Q: The target is dTDP-4-dehydrorhamnose 3,5-epimerase from Alteromonadales: MSNPIAAEGLHLLQELEAAMRSRGLWSQTPPGAEALSSQAPFACDTLTFEQWLQFIFVPKLTALIEANEPLPGAMKILPMAQQSWRDTPDTQRVERVLARFDALYEEA

The starting binder is a nanobody, numbered sequentially: QVQLQESGGGLVQAGGSLRLSCVASGRGSILPFAVWFRQAPGKERKFVAAIAAALIEYAESVKGRFTISRDNAKNTVHLQMNSLKPEDTAVYYCHSMDFATKVHYWGKGTQVTVSS

This is the structural model for those sequences.
């Protein structure tokens, strides 16, 4: 019997990729090795938020879910997107997917 | 625009525990991304632990002893420090960043002193 939270998390990752591709936020080419090798935690100083989503968040969350590892607490990714894209039009579909991540992994 | 305030530092004996807190205030004062750094006297500031959304990283020197966590209801990030050693003595800083502007935000720091 599959873990229903894990299954929904993987579905949301697929929806995130689809929404990002539809909005033009999903890159065909990874960032250069220098950007990804930043000494800052999570390469946060060299990547745009959409690059961080595609090349850091998605792969690491996928790996955690597939390894059946617990997340370290409540997900809170929607505010990062709202801050990062406050001047970027037409990101609502992506943000709705991110809100679903926050809801799925929210501890009450 | 975001202001960070650390608390919870103090003097503790080796082997003891402390819990640091970092509270964000200002516009959009949720801490989805936060990093703890520390700076020992005469040394450069060094990474300790980071949390970004649900992802966590630790410096090798603190793995298994320190735990970073976020309390979204209180807009607070914590650093639980167990099995403290004299080499953990430092000023501990909370850090965050605006991804759009790459503007860095730092707290004023809280002193942790571990005596043998």

A: Structures and outcomes alike are computed here, not measured in an assay.

Q: Are the binder substitutions A54G, M97I and F99M together harmful or helpful to the complex?

A: Neither; they are predicted to be roughly neutral, so the starting design remains the incumbent. In CDR3, Ile97 keeps methionine's partners, while Met99 still touches target Cys44, Phe49 and Trp52 but loses Met80 and a backbone hydrogen bond to Gln83. In CDR2, Gly54 trades contact with target Leu71 and Met75 for a backbone hydrogen bond with Gly73.

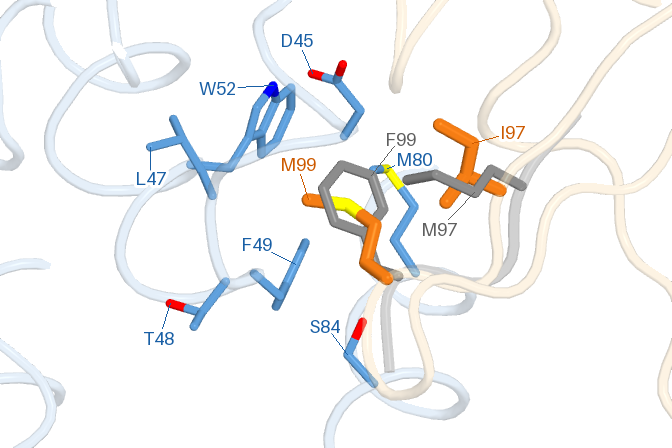
F99M and M97I near target Asp45, Phe49 and Trp52, with old side chains gray, new ones orange and target residues blue. Throughout, dashed lines are the polar contacts of just the one model drawn; the description keeps to bonds found in a majority of the models.

Q: Would I30S with P32G hurt how the binder sticks?

A: No, the prediction shows no real effect, and the incumbent stays. Both smaller CDR1 residues largely let go of the target patch formed by Lys76, Pro79 and Met80, which suggests that this packing contributes little.

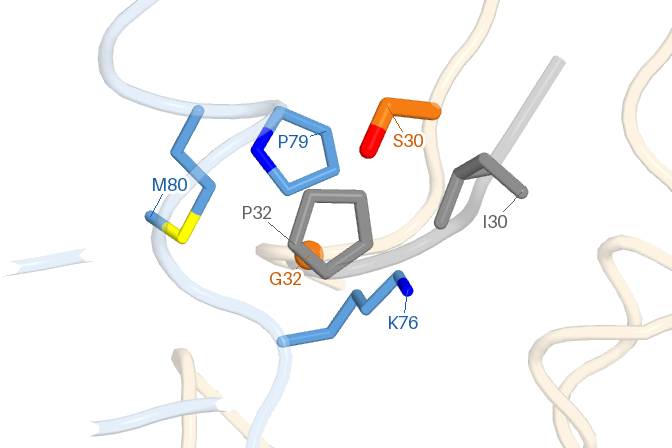
P32G and I30S beside target Lys76, Pro79 and Met80.

Q: Could I51F with D98Y give a tighter hold?

A: No, the modelled hold is looser, so neither is kept. Binder residue 51 only grazes target Phe42 either way. Binder Tyr98 still rests against target Gln83 but, being uncharged, loses aspartate's salt bridge with Arg86, the likelier cause.

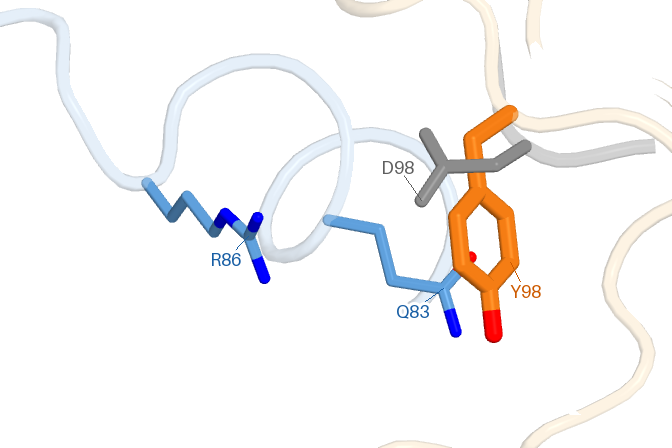
D98Y with target Gln83 and Arg86.

Q: My colleague thinks the mutant with F33L and L55F binds more poorly than the incumbent. Is that true?

A: No, predicted binding is comparable, and the incumbent stands. Binder Leu33 keeps the contact with target Cys44. The bulkier binder Phe55 adds target Trp52, Leu61 and Leu64 to leucine's partners, but binder Ala52 and Ala53 lose some packing, perhaps cancelling the gain.

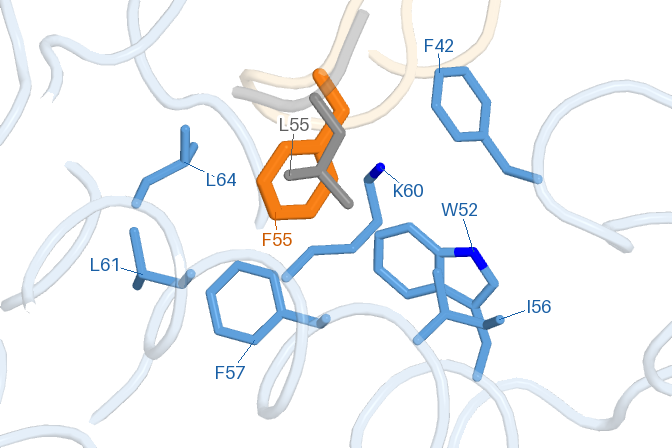
L55F among target Phe42, Trp52, Phe57, Leu61 and Leu64.

Q: True or false: D98Y with F99G would boost affinity.

A: False; predicted affinity goes down, and both are dropped. The salt bridge to target Arg86 goes again, and glycine has no side chain to replace the ring lying against target Cys44, Phe49, Trp52 and Met80. Either loss could be responsible.

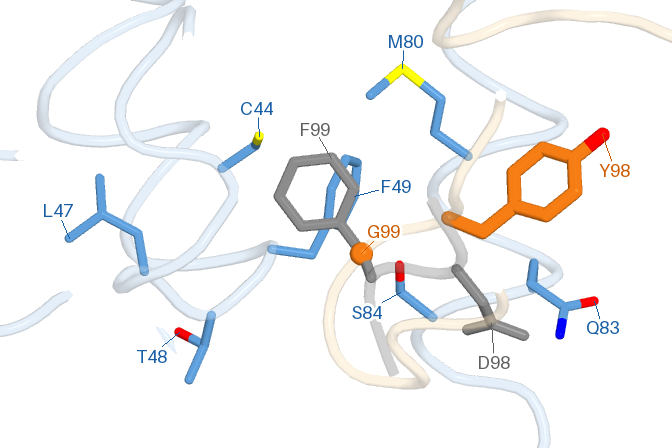
F99G and D98Y near target Phe49, Met80 and Gln83.

Q: Is F99A with K102R an upgrade or a downgrade?

A: A large predicted downgrade, so the incumbent stays. Its Phe99 fills a hydrophobic pocket, and its Lys102 hydrogen-bonds to the backbone of target Cys44 and Leu47. Alanine may underfill the pocket and arginine may fit poorly, but the mutant cannot be placed reliably enough to tell.

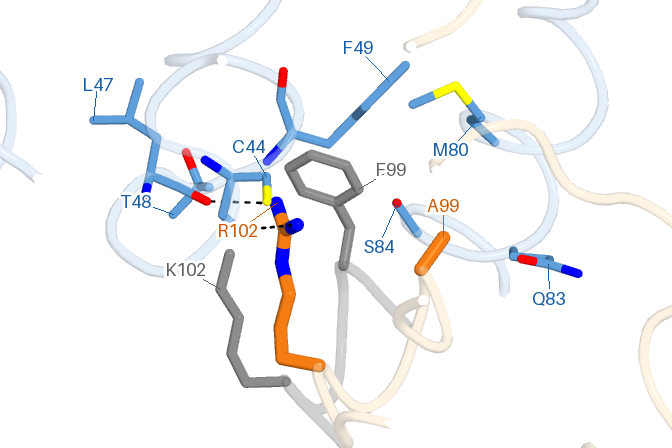
F99A and K102R with target Cys44, Leu47 and Phe49.

Q: Is T101I with K102V harmful or helpful?

A: Harmful, by the prediction, and neither is retained. Binder residue 101 only brushes target Arg86 before and after. Valine at binder position 102 lacks lysine's reach and amino group, and the hydrogen bonds to target Cys44 and Leu47 vanish, which probably explains the decline.

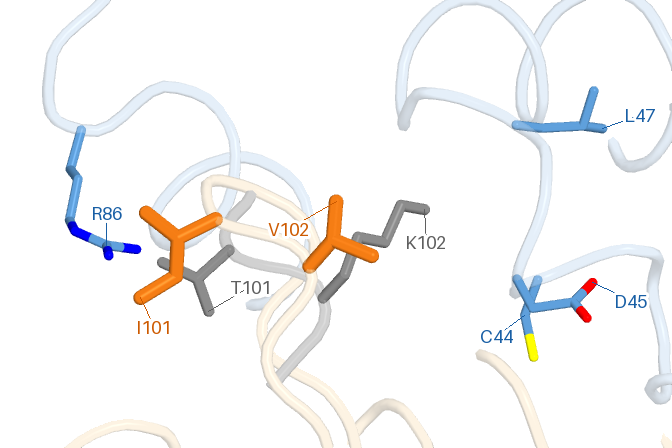
K102V and T101I near target Cys44, Leu47 and Arg86.

Q: Would A52I, A53G and A100F hurt binding?

A: Yes, they are predicted to hurt badly and are discarded. The incumbent's Ala52 nestles against target Phe42 and Trp52, its Ala53 against Phe57 and Ile77, and its Ala100 against Ser84. Added bulk might crowd these sites while glycine removes packing, but no trustworthy arrangement emerges to separate the effects.

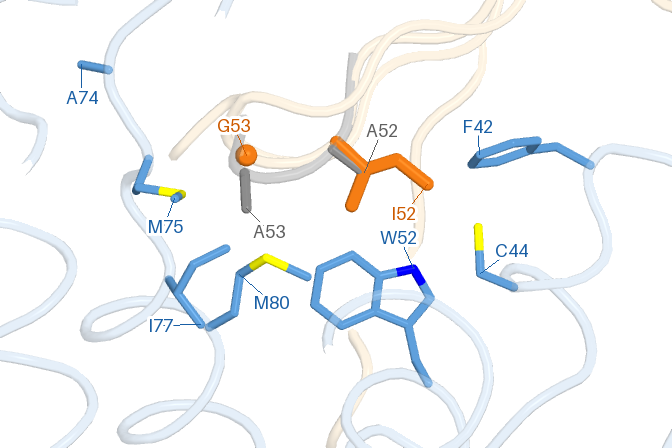
A53G and A52I with target Phe42, Trp52 and Ile77.

Q: Could L55M with D98T tighten the binder's grip?

A: No, a looser grip is expected, so the incumbent remains. Binder Met55 keeps leucine's partners and adds target Trp52, although neighbouring alanines lose contacts. Binder Thr98 touches target Gln83 but cannot form the salt bridge with Arg86, again pointing to the value of the negative charge.

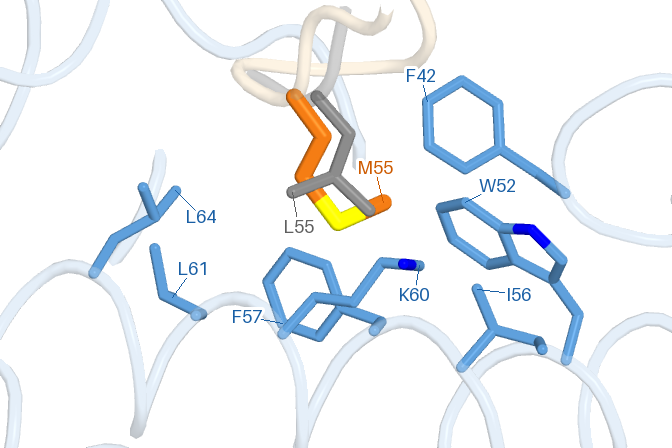
L55M among target Phe42, Trp52, Phe57 and Lys60.

Q: Does the mutant with A50L, F99V and T101I bind more poorly, as my colleague suspects?

A: Yes, far more poorly in the prediction, and it is set aside. Leucine may be too large where binder Ala50 meets target Pro41 and Phe42, and valine too short to replace binder Phe99. With the mutant's placement uncertain, both ideas are conjecture.

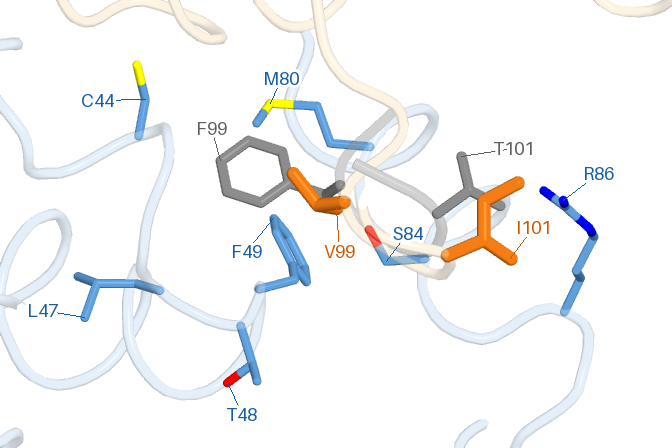
F99V and T101I near target Phe49, Met80 and Arg86.

Q: True or false: P32G, A54G and F99M would raise affinity.

A: False; computed affinity stays level, and the incumbent is unchanged. Both glycines give up packing, while binder Glu57 gains a salt bridge with target Lys60. Binder Met99 again reaches target Cys44, Phe49 and Trp52, suggesting that a long, flexible hydrophobic chain can stand in for the ring.

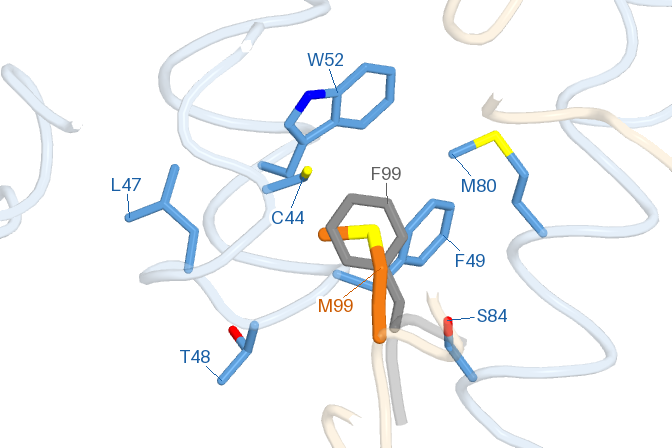
F99M beside target Cys44, Phe49 and Trp52.

Q: Is the mutant with I30N, F33L and F99M an upgrade or a downgrade?

A: Neither; it is a predicted sideways move and is not adopted. Binder Asn30 keeps isoleucine's contacts with target Lys76 and Pro79 and adds a hydrogen bond to that lysine. Binder Leu33 still meets target Cys44, while binder Met99 occupies its pocket without the contacts to target Met80 and Gln83.

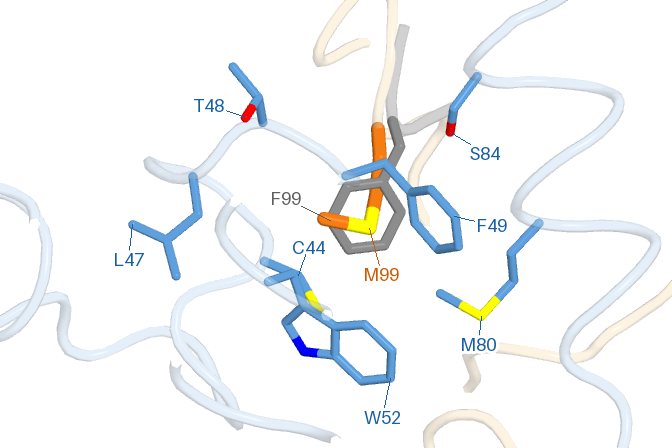
F99M with target Phe49, Trp52 and Met80.

Q: Is P32G with A100K harmful or helpful?

A: Helpful, as modelled, and this mutant becomes the incumbent. Where alanine touches only target Ser84, binder Lys100 also reaches Arg86 and forms a salt bridge with Asp87, apparently outweighing the arginine's like charge. P32G sheds packing and appears in earlier neutral mutants, so lysine is the likelier contributor, though it is not tested alone.

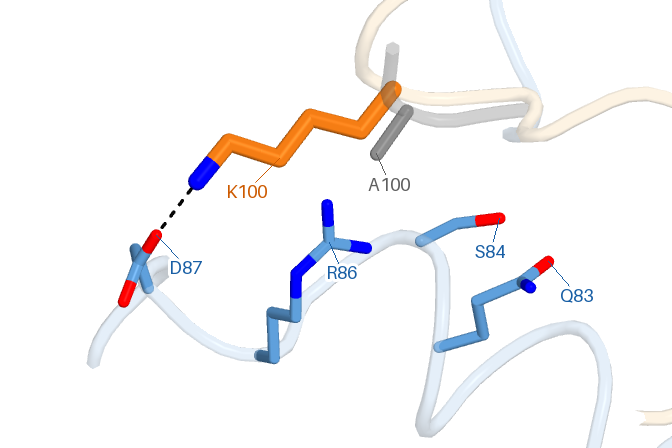
A100K near target Ser84, Arg86 and Asp87.

Q: Would I51G with L55P hurt how this binder sticks?

A: Yes, severe harm is predicted, and neither is carried forward. Binder Pro55 loses leucine's contact with target Phe57, and binder Ala52 comes away from target Phe42 and Trp52. Proline restricts the backbone, and glycine at binder position 51 removes a side chain that may support CDR2, so the loop may be distorted.

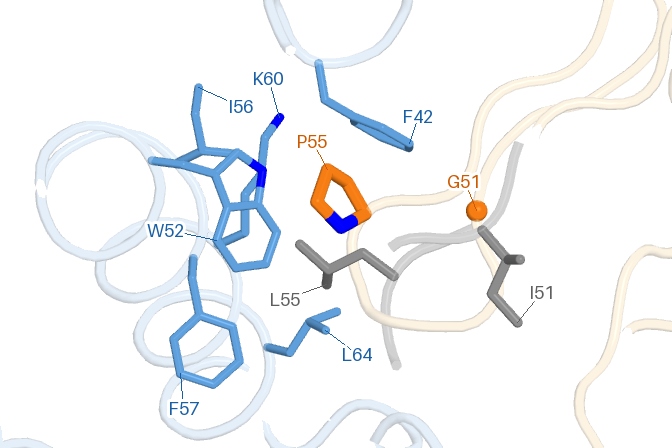
L55P and I51G with target Phe42, Trp52 and Phe57.

Q: Could S29A, F33Y and A54G give a tighter hold?

A: Yes, the predicted hold is tighter, and all three enter the incumbent. The contacts do not explain why. Binder residue 29 has no lasting partner either way, and binder Tyr33 meets target Cys44 as phenylalanine does. Binder Gly54 loses target Leu71 and Met75, keeping a backbone hydrogen bond with Gly73 that is already present.

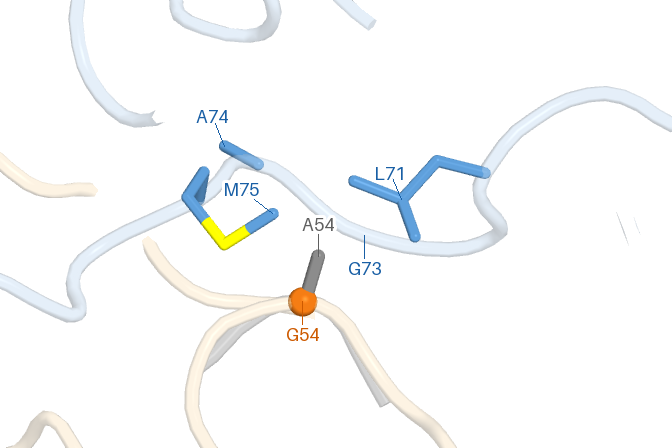
A54G beside target Leu71, Gly73 and Met75.

Q: My colleague expects I30Y, A50S and D98T to weaken binding. Do you agree?

A: Yes, weaker binding is predicted, so the incumbent stays. Binder Tyr30 gains a hydrogen bond to the backbone of target Lys76, but the polar Ser50 loses alanine's contact with target Phe42. Binder Thr98 again forfeits the salt bridge with target Arg86, a recurring suspect.

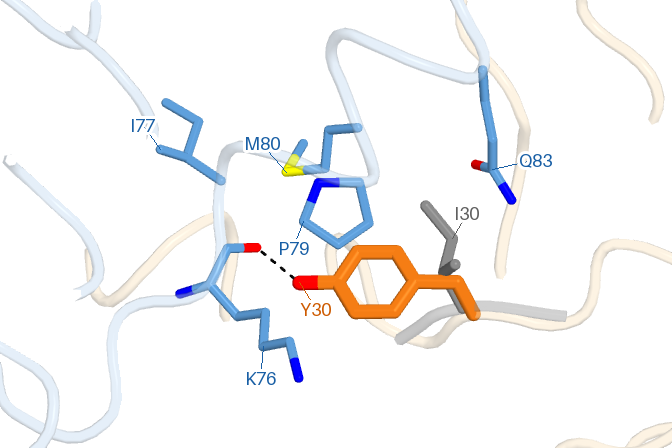
I30Y near target Lys76, Pro79 and Met80.

Q: True or false: I30N with F99M would boost affinity.

A: True, predicted affinity goes up, making this the incumbent. Yet contacts shrink, leaving the gain unexplained: binder Asn30 keeps target Pro79, binder Met99 keeps target Cys44, Phe49 and Trp52, and both lose Met80 and Gln83. The same pair is neutral alongside F33L in the starting design, so its effect seems to depend on the surrounding sequence.

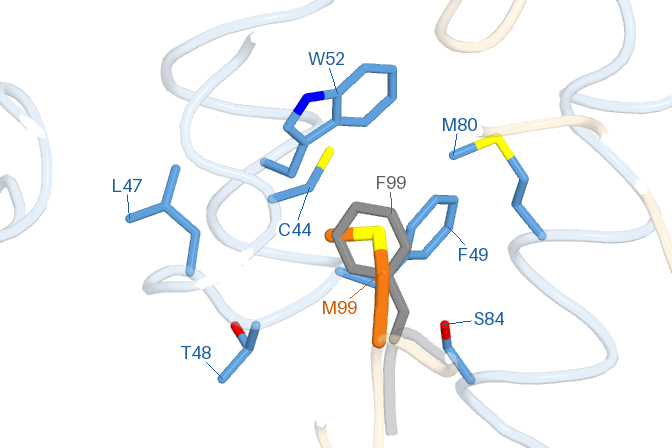
F99M among target Cys44, Phe49, Trp52 and Met80.

Q: Is the mutant with Y33F, M99F and K100A an upgrade or a downgrade?

A: A predicted downgrade, so these reversions are dropped. Binder Phe33 still touches target Cys44, and binder Phe99 regains target Met80. Binder Ala100, however, loses target Arg86 and the salt bridge with Asp87, which fits a useful role for lysine without isolating it.

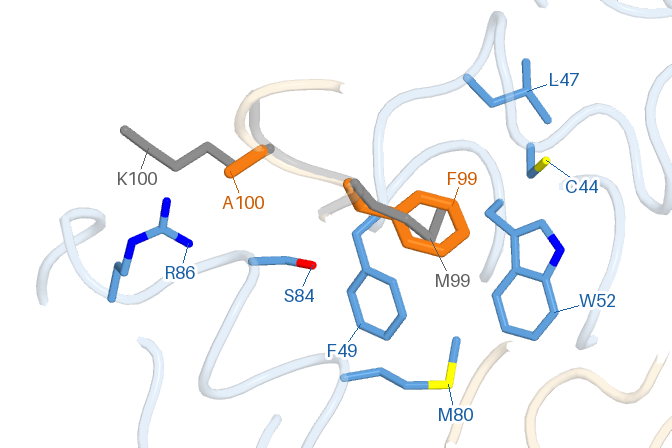
M99F and K100A near target Trp52, Met80, Ser84 and Arg86.

Q: Which design comes out best overall?

A: The one carrying S29A, I30N, P32G, F33Y, A54G, F99M and A100K, predicted to bind far better than the start: QVQLQESGGGLVQAGGSLRLSCVASGRGANLGYAVWFRQAPGKERKFVAAIAAGLIEYAESVKGRFTISRDNAKNTVHLQMNSLKPEDTAVYYCHSMDMKTKVHYWGKGTQVTVSS

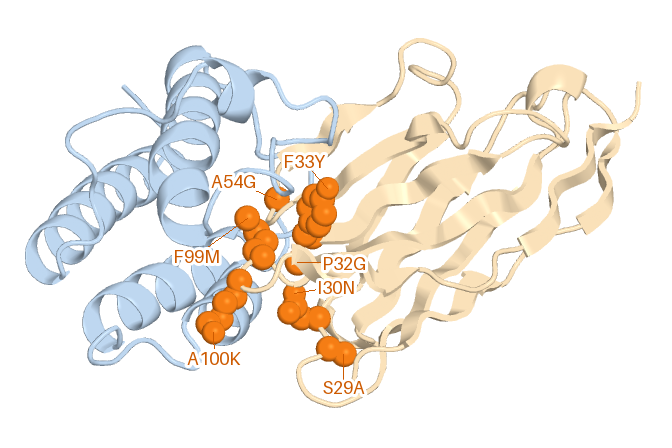
The whole final complex, with the target pale blue, the binder pale orange and side chains that differ from the start as orange spheres.

Q: What does this target want from a binder?

A: The predictions favor a CDR3 with a hydrophobic centre and charged flanks, though each position's role is inferred from combined substitutions. Binder position 99 suits methionine or phenylalanine against target Cys44, Phe49 and Trp52. Around it, binder Asp98 pairs with target Arg86, binder Lys100 pairs with target Asp87, and binder Lys102 bonds to the target backbone at Cys44 and Leu47.

In CDR2, they favor alanines at 50, 52 and 53, a small residue at 54, and leucine or phenylalanine at 55, covering the target surface around Phe42 and Phe57. CDR1 appears more tolerant. They argue against removing the charge at 98, shrinking 99, replacing Lys102, adding bulk at 50 or 52, and combining glycine at 51 with proline at 55.